User: What chemical problem does this site pose for a binder? The target is a LytR/AlgR family response regulator transcription factor from Hymenobacter, possibly just one domain of it, and the binder is an 89-residue minibinder.

Target: MPLTDILWLEAYGNYVKVHTATGRLVVTDTLRRLLANELPAPAFLRVHKSYVVPLQQVERMEGNQLTVRGGQVLPLGAAFRQDFLRHWPGTAG

Starting binder: SYYEYAAYFNGEEMVDFSDNLIEAAKSGKVSREELYLGLSAVTRFAIKVFEEEDKKEAREMAKTLKKLKDMSDEELLATLQKVYDDLFN

Backbone model:
Amino acid sequence: MPLTDILWLEAYGNYVKVHTATGRLVVTDTLRRLLANELPAPAFLRVHKSYVVPLQQVERMEGNQLTVRGGQVLPLGAAFRQDFLRHWPGTAG
Amino acid sequence: SYYEYAAYFNGEEMVDFSDNLIEAAKSGKVSREELYLGLSAVTRFAIKVFEEEDKKEAREMAKTLKKLKDMSDEELLATLQKVYDDLFN
């Protein structure tokens, strides 16, 4: 599966749900391990303790919420906000 | 010490540190000193996080930091959970 198909990732117990344009994959893994080994920074950023997003899939930010391609709304956690704002170019476009 | 170093973690490192500290505290696997020092680090991180975007919250965290030495073990764990929720939820 190409990384460009990923819309967002979600921690769920001992699993990560990988949400893609064509469906959902479930893998036994953690967001931490995936970010360290598989998901290139800063193209993929943790935005919440439970969510990772590819920056190119983020369509807008409204307050503490992000909308990704396809309409899913995700929370942007306080601890992750400054790093997200440093890398996401969306407010300029 | 290790706990002093944790105050300089980024958000990804701090969420992992905090998850581990909460789990260890709930299972009785940390001393009071470890819980106190770990929570101090998490709280100092929270001060940094909020000082640019929510100065009132940062001031409340600074008050919390000063009170930690006088808290019971139960109060330290409860405070850790509250600061964690503010940072990561």

Advisor: The site mixes two kinds of surface. The target's A78, A79 and F80 form a nonpolar patch at the start of a helix, while R32, R46, K49 and R81 carry positive charge. A binder has to cover the patch while accommodating those long, charged side chains. All structures and effects here are computed predictions, with no binding measurements behind them.

User: The starting design is our reference, and any step that betters it takes its place. Binder L87, in helix 5, rests against target A79 and makes backbone hydrogen bonds with A78 and A79. What does L87K do?

Advisor: It is predicted to impair binding, and the variant cannot be placed reliably on the target. Lysine can make the same backbone bonds, so the likely problem is a charged side chain where leucine covered nonpolar surface.

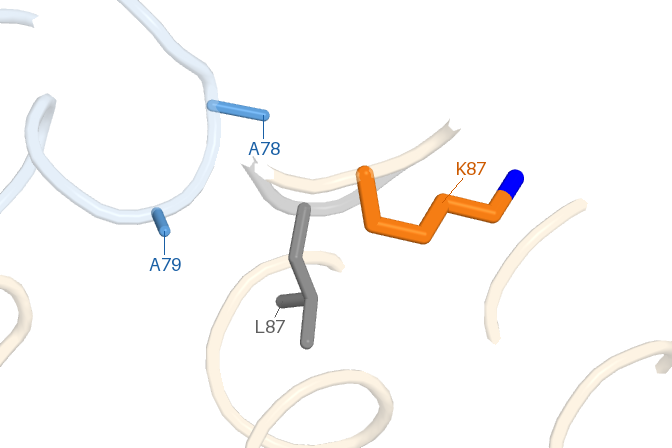
Binder swap L87K beside target A78 and A79, with the old side chain gray, the new one orange and target residues blue. Throughout, dashed lines are the polar contacts of just the one model drawn; the text follows the consensus of the predictions, so the two can differ.

User: Binder G11, in helix 2, only grazes target A79 and F80. What about G11A?

Advisor: Predicted affinity increases greatly, and this becomes the reference. Alanine sits against both residues. Its methyl group probably fills a small gap, and alanine also favors a helix more than glycine does.

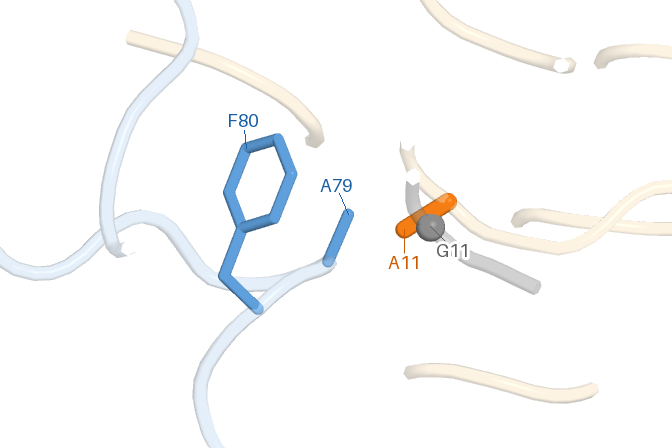
G11A beside target A79 and F80.

User: In this reference, binder F45 in helix 3 just brushes target A79. How does F45Q fare?

Advisor: Predicted affinity decreases. Glutamine keeps no lasting contact with the target. The ring may matter more than its light touch suggests, perhaps by supporting the binder's own packing.

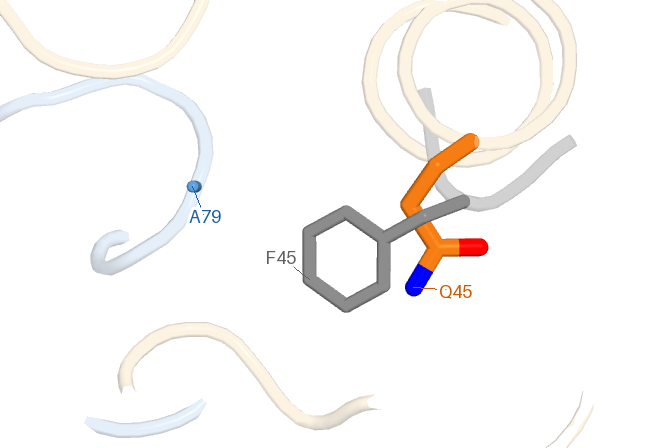
F45Q beside target A79.

User: And F45Y, which keeps a ring in that spot by A79?

Advisor: That is also predicted to impair binding. Tyrosine brushes target A79 much as phenylalanine does, so the contacts don't explain the loss. Both swaps add polarity, which this position may tolerate poorly. F45 stays.

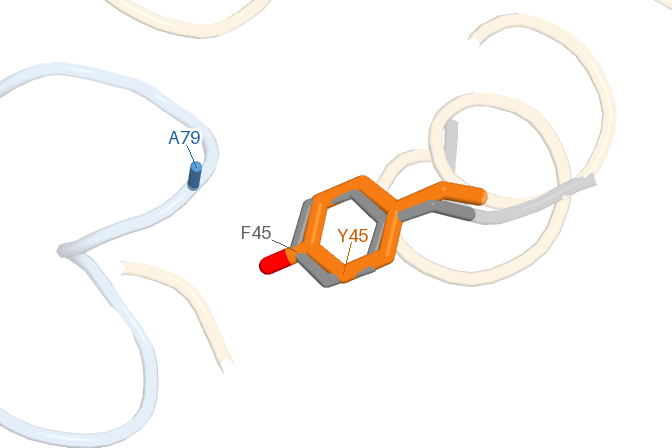
F45Y beside target A79.

User: Binder E12, in helix 2, lies against target R46. What happens with E12K?

Advisor: Predicted affinity decreases sharply, and no dependable pose emerges. The swap puts a positive charge next to an arginine, making repulsion a plausible cause.

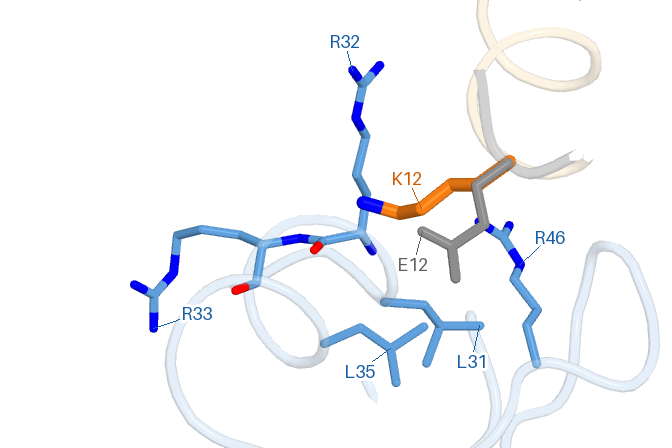
E12K, with the variant laid onto the earlier design's pose, near target L31, R32, R33, L35 and R46.

User: Binder F88, in helix 5, contacts target K49, A79 and F80. What does F88Y do?

Advisor: It is predicted to impair binding severely, leaving the binder's placement uncertain. Tyrosine adds only a hydroxyl, but a snug nonpolar site may offer that group neither room nor a hydrogen-bond partner.

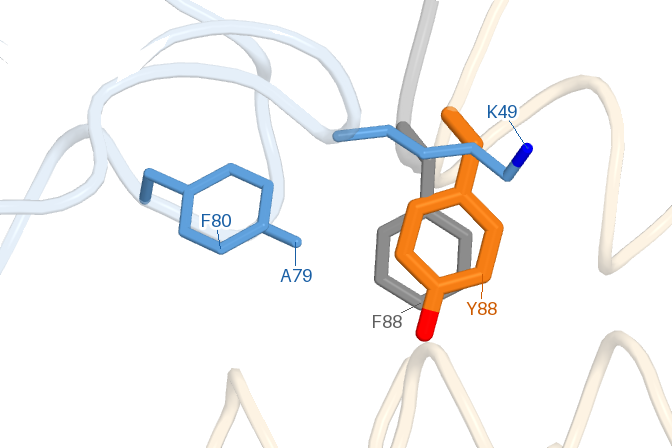
F88Y beside target K49, A79 and F80.

User: Binder Y84 in helix 5 and N89 at the chain's end both lean on target K49. What about Y84L/N89D?

Advisor: Together they are predicted to impair binding, and the binder adopts a different pose. L84 now meets target R32, while D89 touches T30, makes a backbone hydrogen bond with L31 and forms a salt bridge with R32. These contacts apparently don't make up for the original arrangement, though neither swap can be singled out.

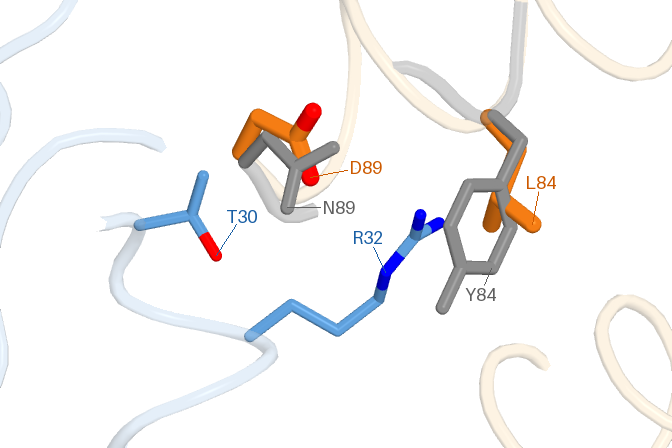
Y84L/N89D near target T30 and R32, with the old binder laid onto the new pose.

User: Binder V49, in helix 3, sits against target A78 and A79. How does V49F do?

Advisor: Predicted affinity decreases steeply, with no trustworthy pose. Valine is already close to these alanines, so a phenyl ring probably holds the two surfaces apart.

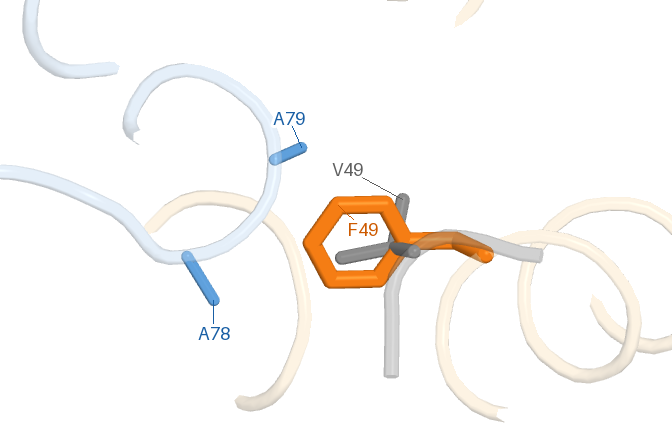
V49F beside target A78 and A79.

User: Binder A11 rests on target A79 and F80. What does A11M give?

Advisor: A large decrease in predicted affinity, and again the complex cannot be modelled with confidence. The space that takes a methyl group seems too shallow for methionine. A11 remains.

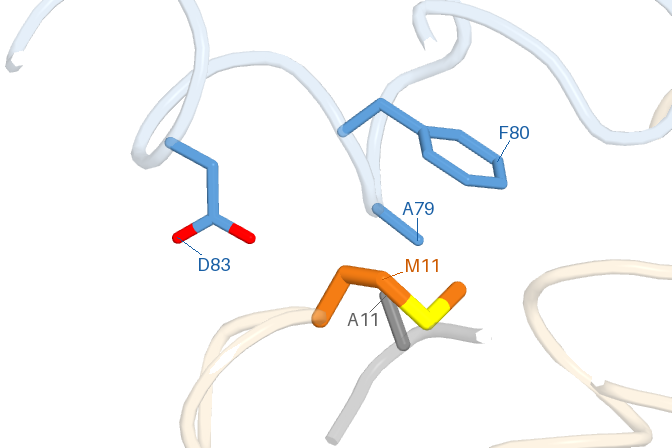
A11M near target A79, F80 and D83.

User: Binder N20, in helix 2, has no lasting contact with the target. What about N20D?

Advisor: It is predicted to improve binding greatly and joins G11A in the reference. D20 forms a salt bridge with target R32. Elsewhere, binder D16 gains a salt bridge with target R46, and binder N89 a hydrogen bond to target H48. Aspartate is nearly the same shape as asparagine, so its charge likely draws helix 2 toward the arginines.

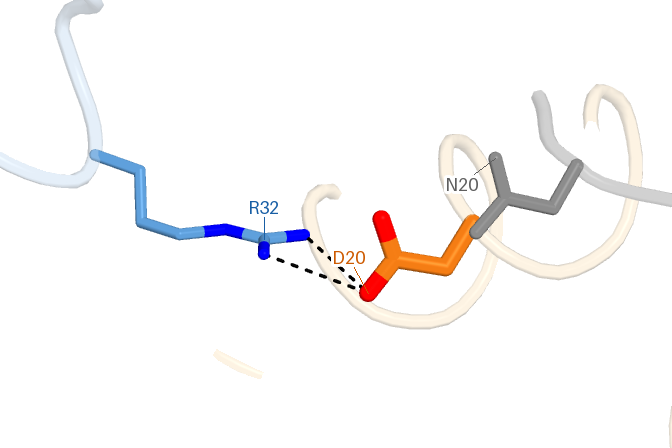
N20D beside target R32.

User: Binder F9, in a loop, makes no regular target contact, and E53, in helix 3, has a salt bridge with target R81. What does F9Y/E53Q do?

Advisor: Predicted affinity increases, so both swaps are carried forward. Y9 still has no regular target contact. Q53 gives up the salt bridge but lies against target R81 and hydrogen-bonds to the backbone of A78. That bond could be the benefit, but with the swaps made together, neither can take the credit.

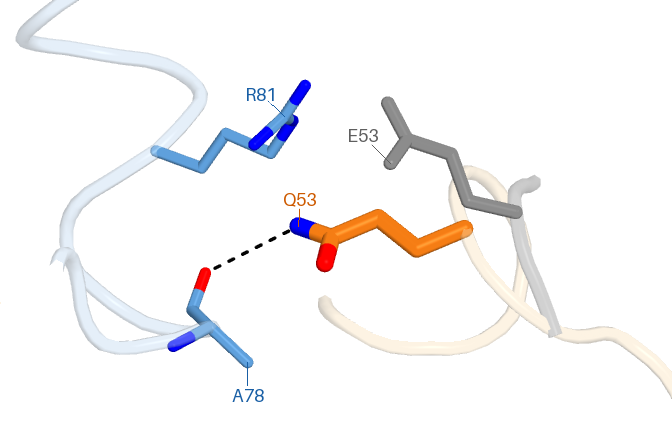
E53Q beside target A78 and R81.

User: In the updated reference, binder A11 still contacts target A79 and F80. What happens on reverting it with A11G?

Advisor: The reversal is predicted to impair binding. Glycine only skims the two residues, which suggests the methyl group remains useful alongside the later swaps.

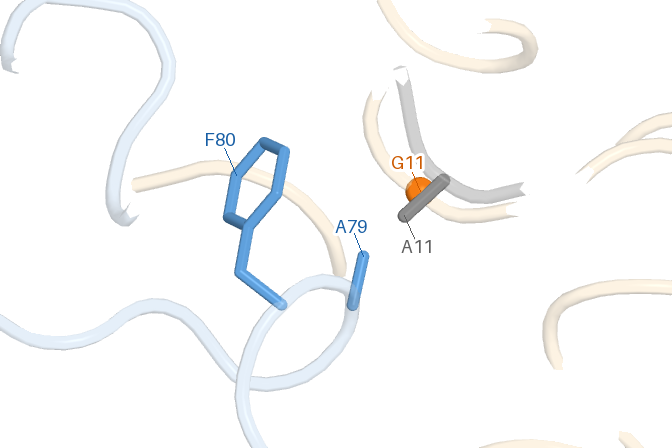
A11G beside target A79 and F80.

User: Binder D16, in helix 2, lies against target R32 and forms salt bridges with R32 and R46. And D16P?

Advisor: Predicted affinity decreases markedly. Proline hardly reaches target R32. Binder D20 loses its bridge to R32, V15 its contact with target F80, and L87 its packing against target A79, although binder F88 gains a backbone hydrogen bond to target H48. Proline removes the charge and probably distorts the helix, and this step cannot separate the two effects.

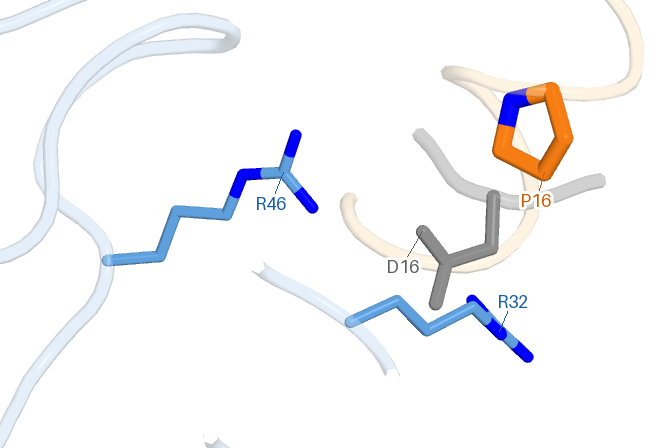
D16P beside target R32 and R46.

User: Binder Y84 leans on target K49. How does Y84D fare?

Advisor: It is predicted to impair binding. D84 forms a salt bridge with target K49, as does binder D19, while binder N89 loses its contact with that lysine. Exposed salt bridges may be worth less here than a broad ring along the lysine's carbon chain. Y84 is kept.

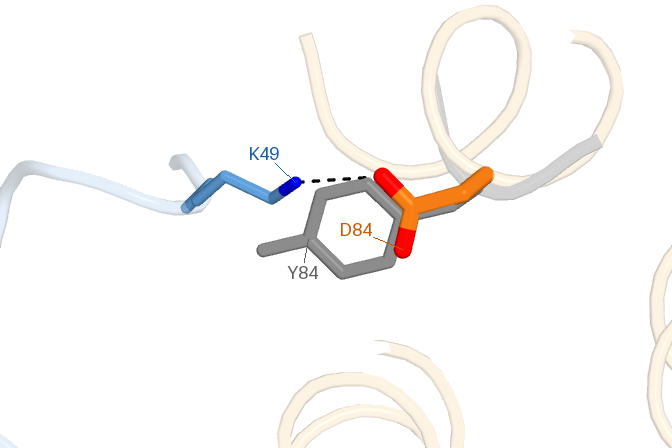
Y84D beside target K49.

User: Back at binder A11, against target A79 and F80, what about A11S?

Advisor: Predicted affinity decreases. Serine keeps both contacts and adds a hydrogen bond to the backbone of A79, but that may not repay the cost of taking its hydroxyl out of water. Alongside glycine and methionine, this points to a site suited to a small nonpolar group.

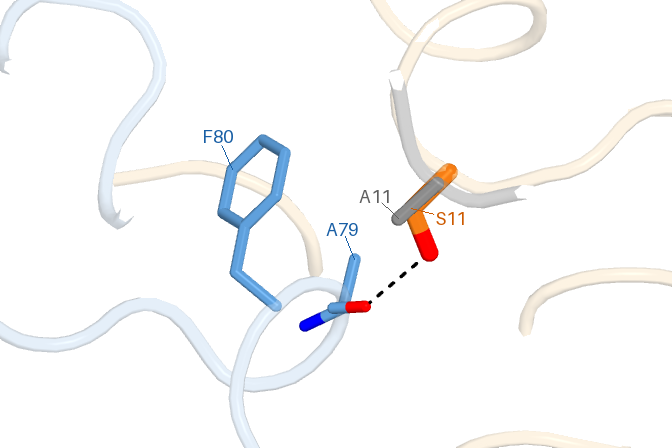
A11S beside target A79 and F80.

User: Binder E12 still lies along target R46. What does E12I do?

Advisor: Predicted affinity is essentially unchanged, so the reference keeps E12. Isoleucine rests against R46 too. The acid therefore looks dispensable, and the earlier loss with lysine more likely came from adding positive charge than from removing negative charge.

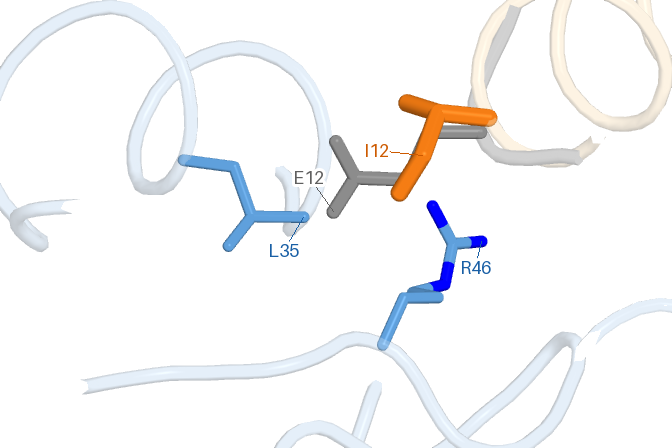
E12I near target L35 and R46.

User: Binder D19, in helix 2, makes only glancing contact with target R46. What about D19F?

Advisor: It is predicted to impair binding strongly. F19 finds no lasting target contact, and binder Q53 loses its contact with target R81. These changes hardly explain so large an effect. Aspartate may contribute longer-range attraction to the positive surface, or an exposed ring may be costly.

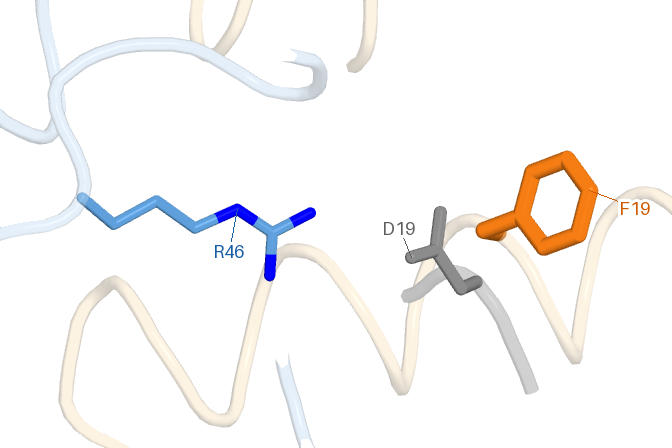
D19F beside target R46.

User: Binder A11 contacts target A79 and F80, and binder D20 pairs with target R32. What does A11G/D20N do?

Advisor: Predicted affinity decreases greatly. G11 only grazes the patch, and N20 has no lasting target contact. A11G alone gave a smaller loss against this same reference, so the extra drop supports a real role for the charge at position 20.

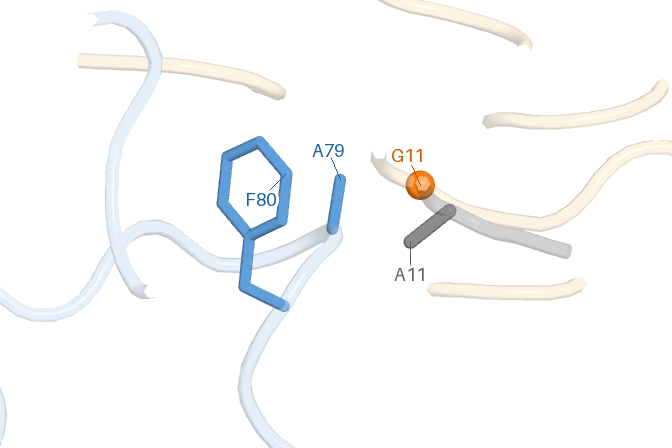
A11G, from the A11G/D20N pair, beside target A79 and F80.

User: Which design comes out best overall?

Advisor: The one carrying F9Y/G11A/N20D/E53Q. Its predicted affinity is far above the starting design's, and its interface is modelled with confidence.

Final binder: SYYEYAAYYNAEEMVDFSDDLIEAAKSGKVSREELYLGLSAVTRFAIKVFEEQDKKEAREMAKTLKKLKDMSDEELLATLQKVYDDLFN

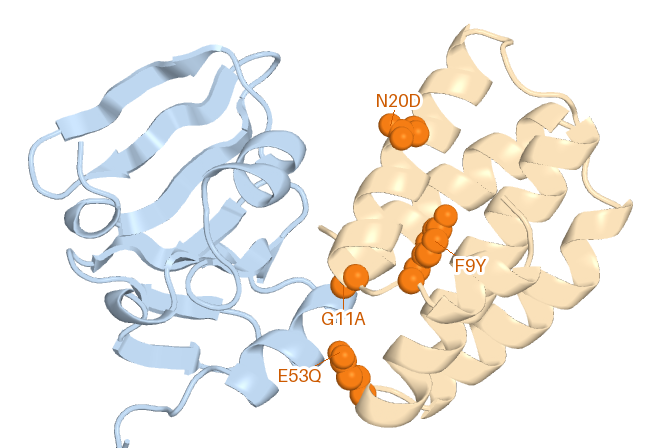
The whole final complex, with the target pale blue, the binder pale orange and side chains that differ from the start as orange spheres.

User: So what does this target want from a binder?

Advisor: The predictions favor a closely fitted nonpolar cover for target A78, A79 and F80. That means alanine at binder position 11, compact valine at 49, leucine at 87, and phenylalanine rather than tyrosine at 45 and 88. Binder V15 and F50 also contact the patch, though neither is varied here.

Beside that cover, they favor acids along helix 2, with binder D16 pairing with target R32 and R46, D20 pairing with R32, and D19 nearby. Position 12 accepts glutamate or isoleucine. Near target K49, tyrosine is preferred at binder position 84, with N89 reaching target H48. Binder Q53 fits against target A78 and R81, but its benefit is seen only together with Y9.

They disfavor extra bulk at binder positions 11 and 49, added polarity against the nonpolar patch, lysine at 12 or 87, proline at 16 and phenylalanine at 19. A new hydrogen bond or salt bridge is not enough in itself: the predictions favor adding one where the close nonpolar fit is preserved.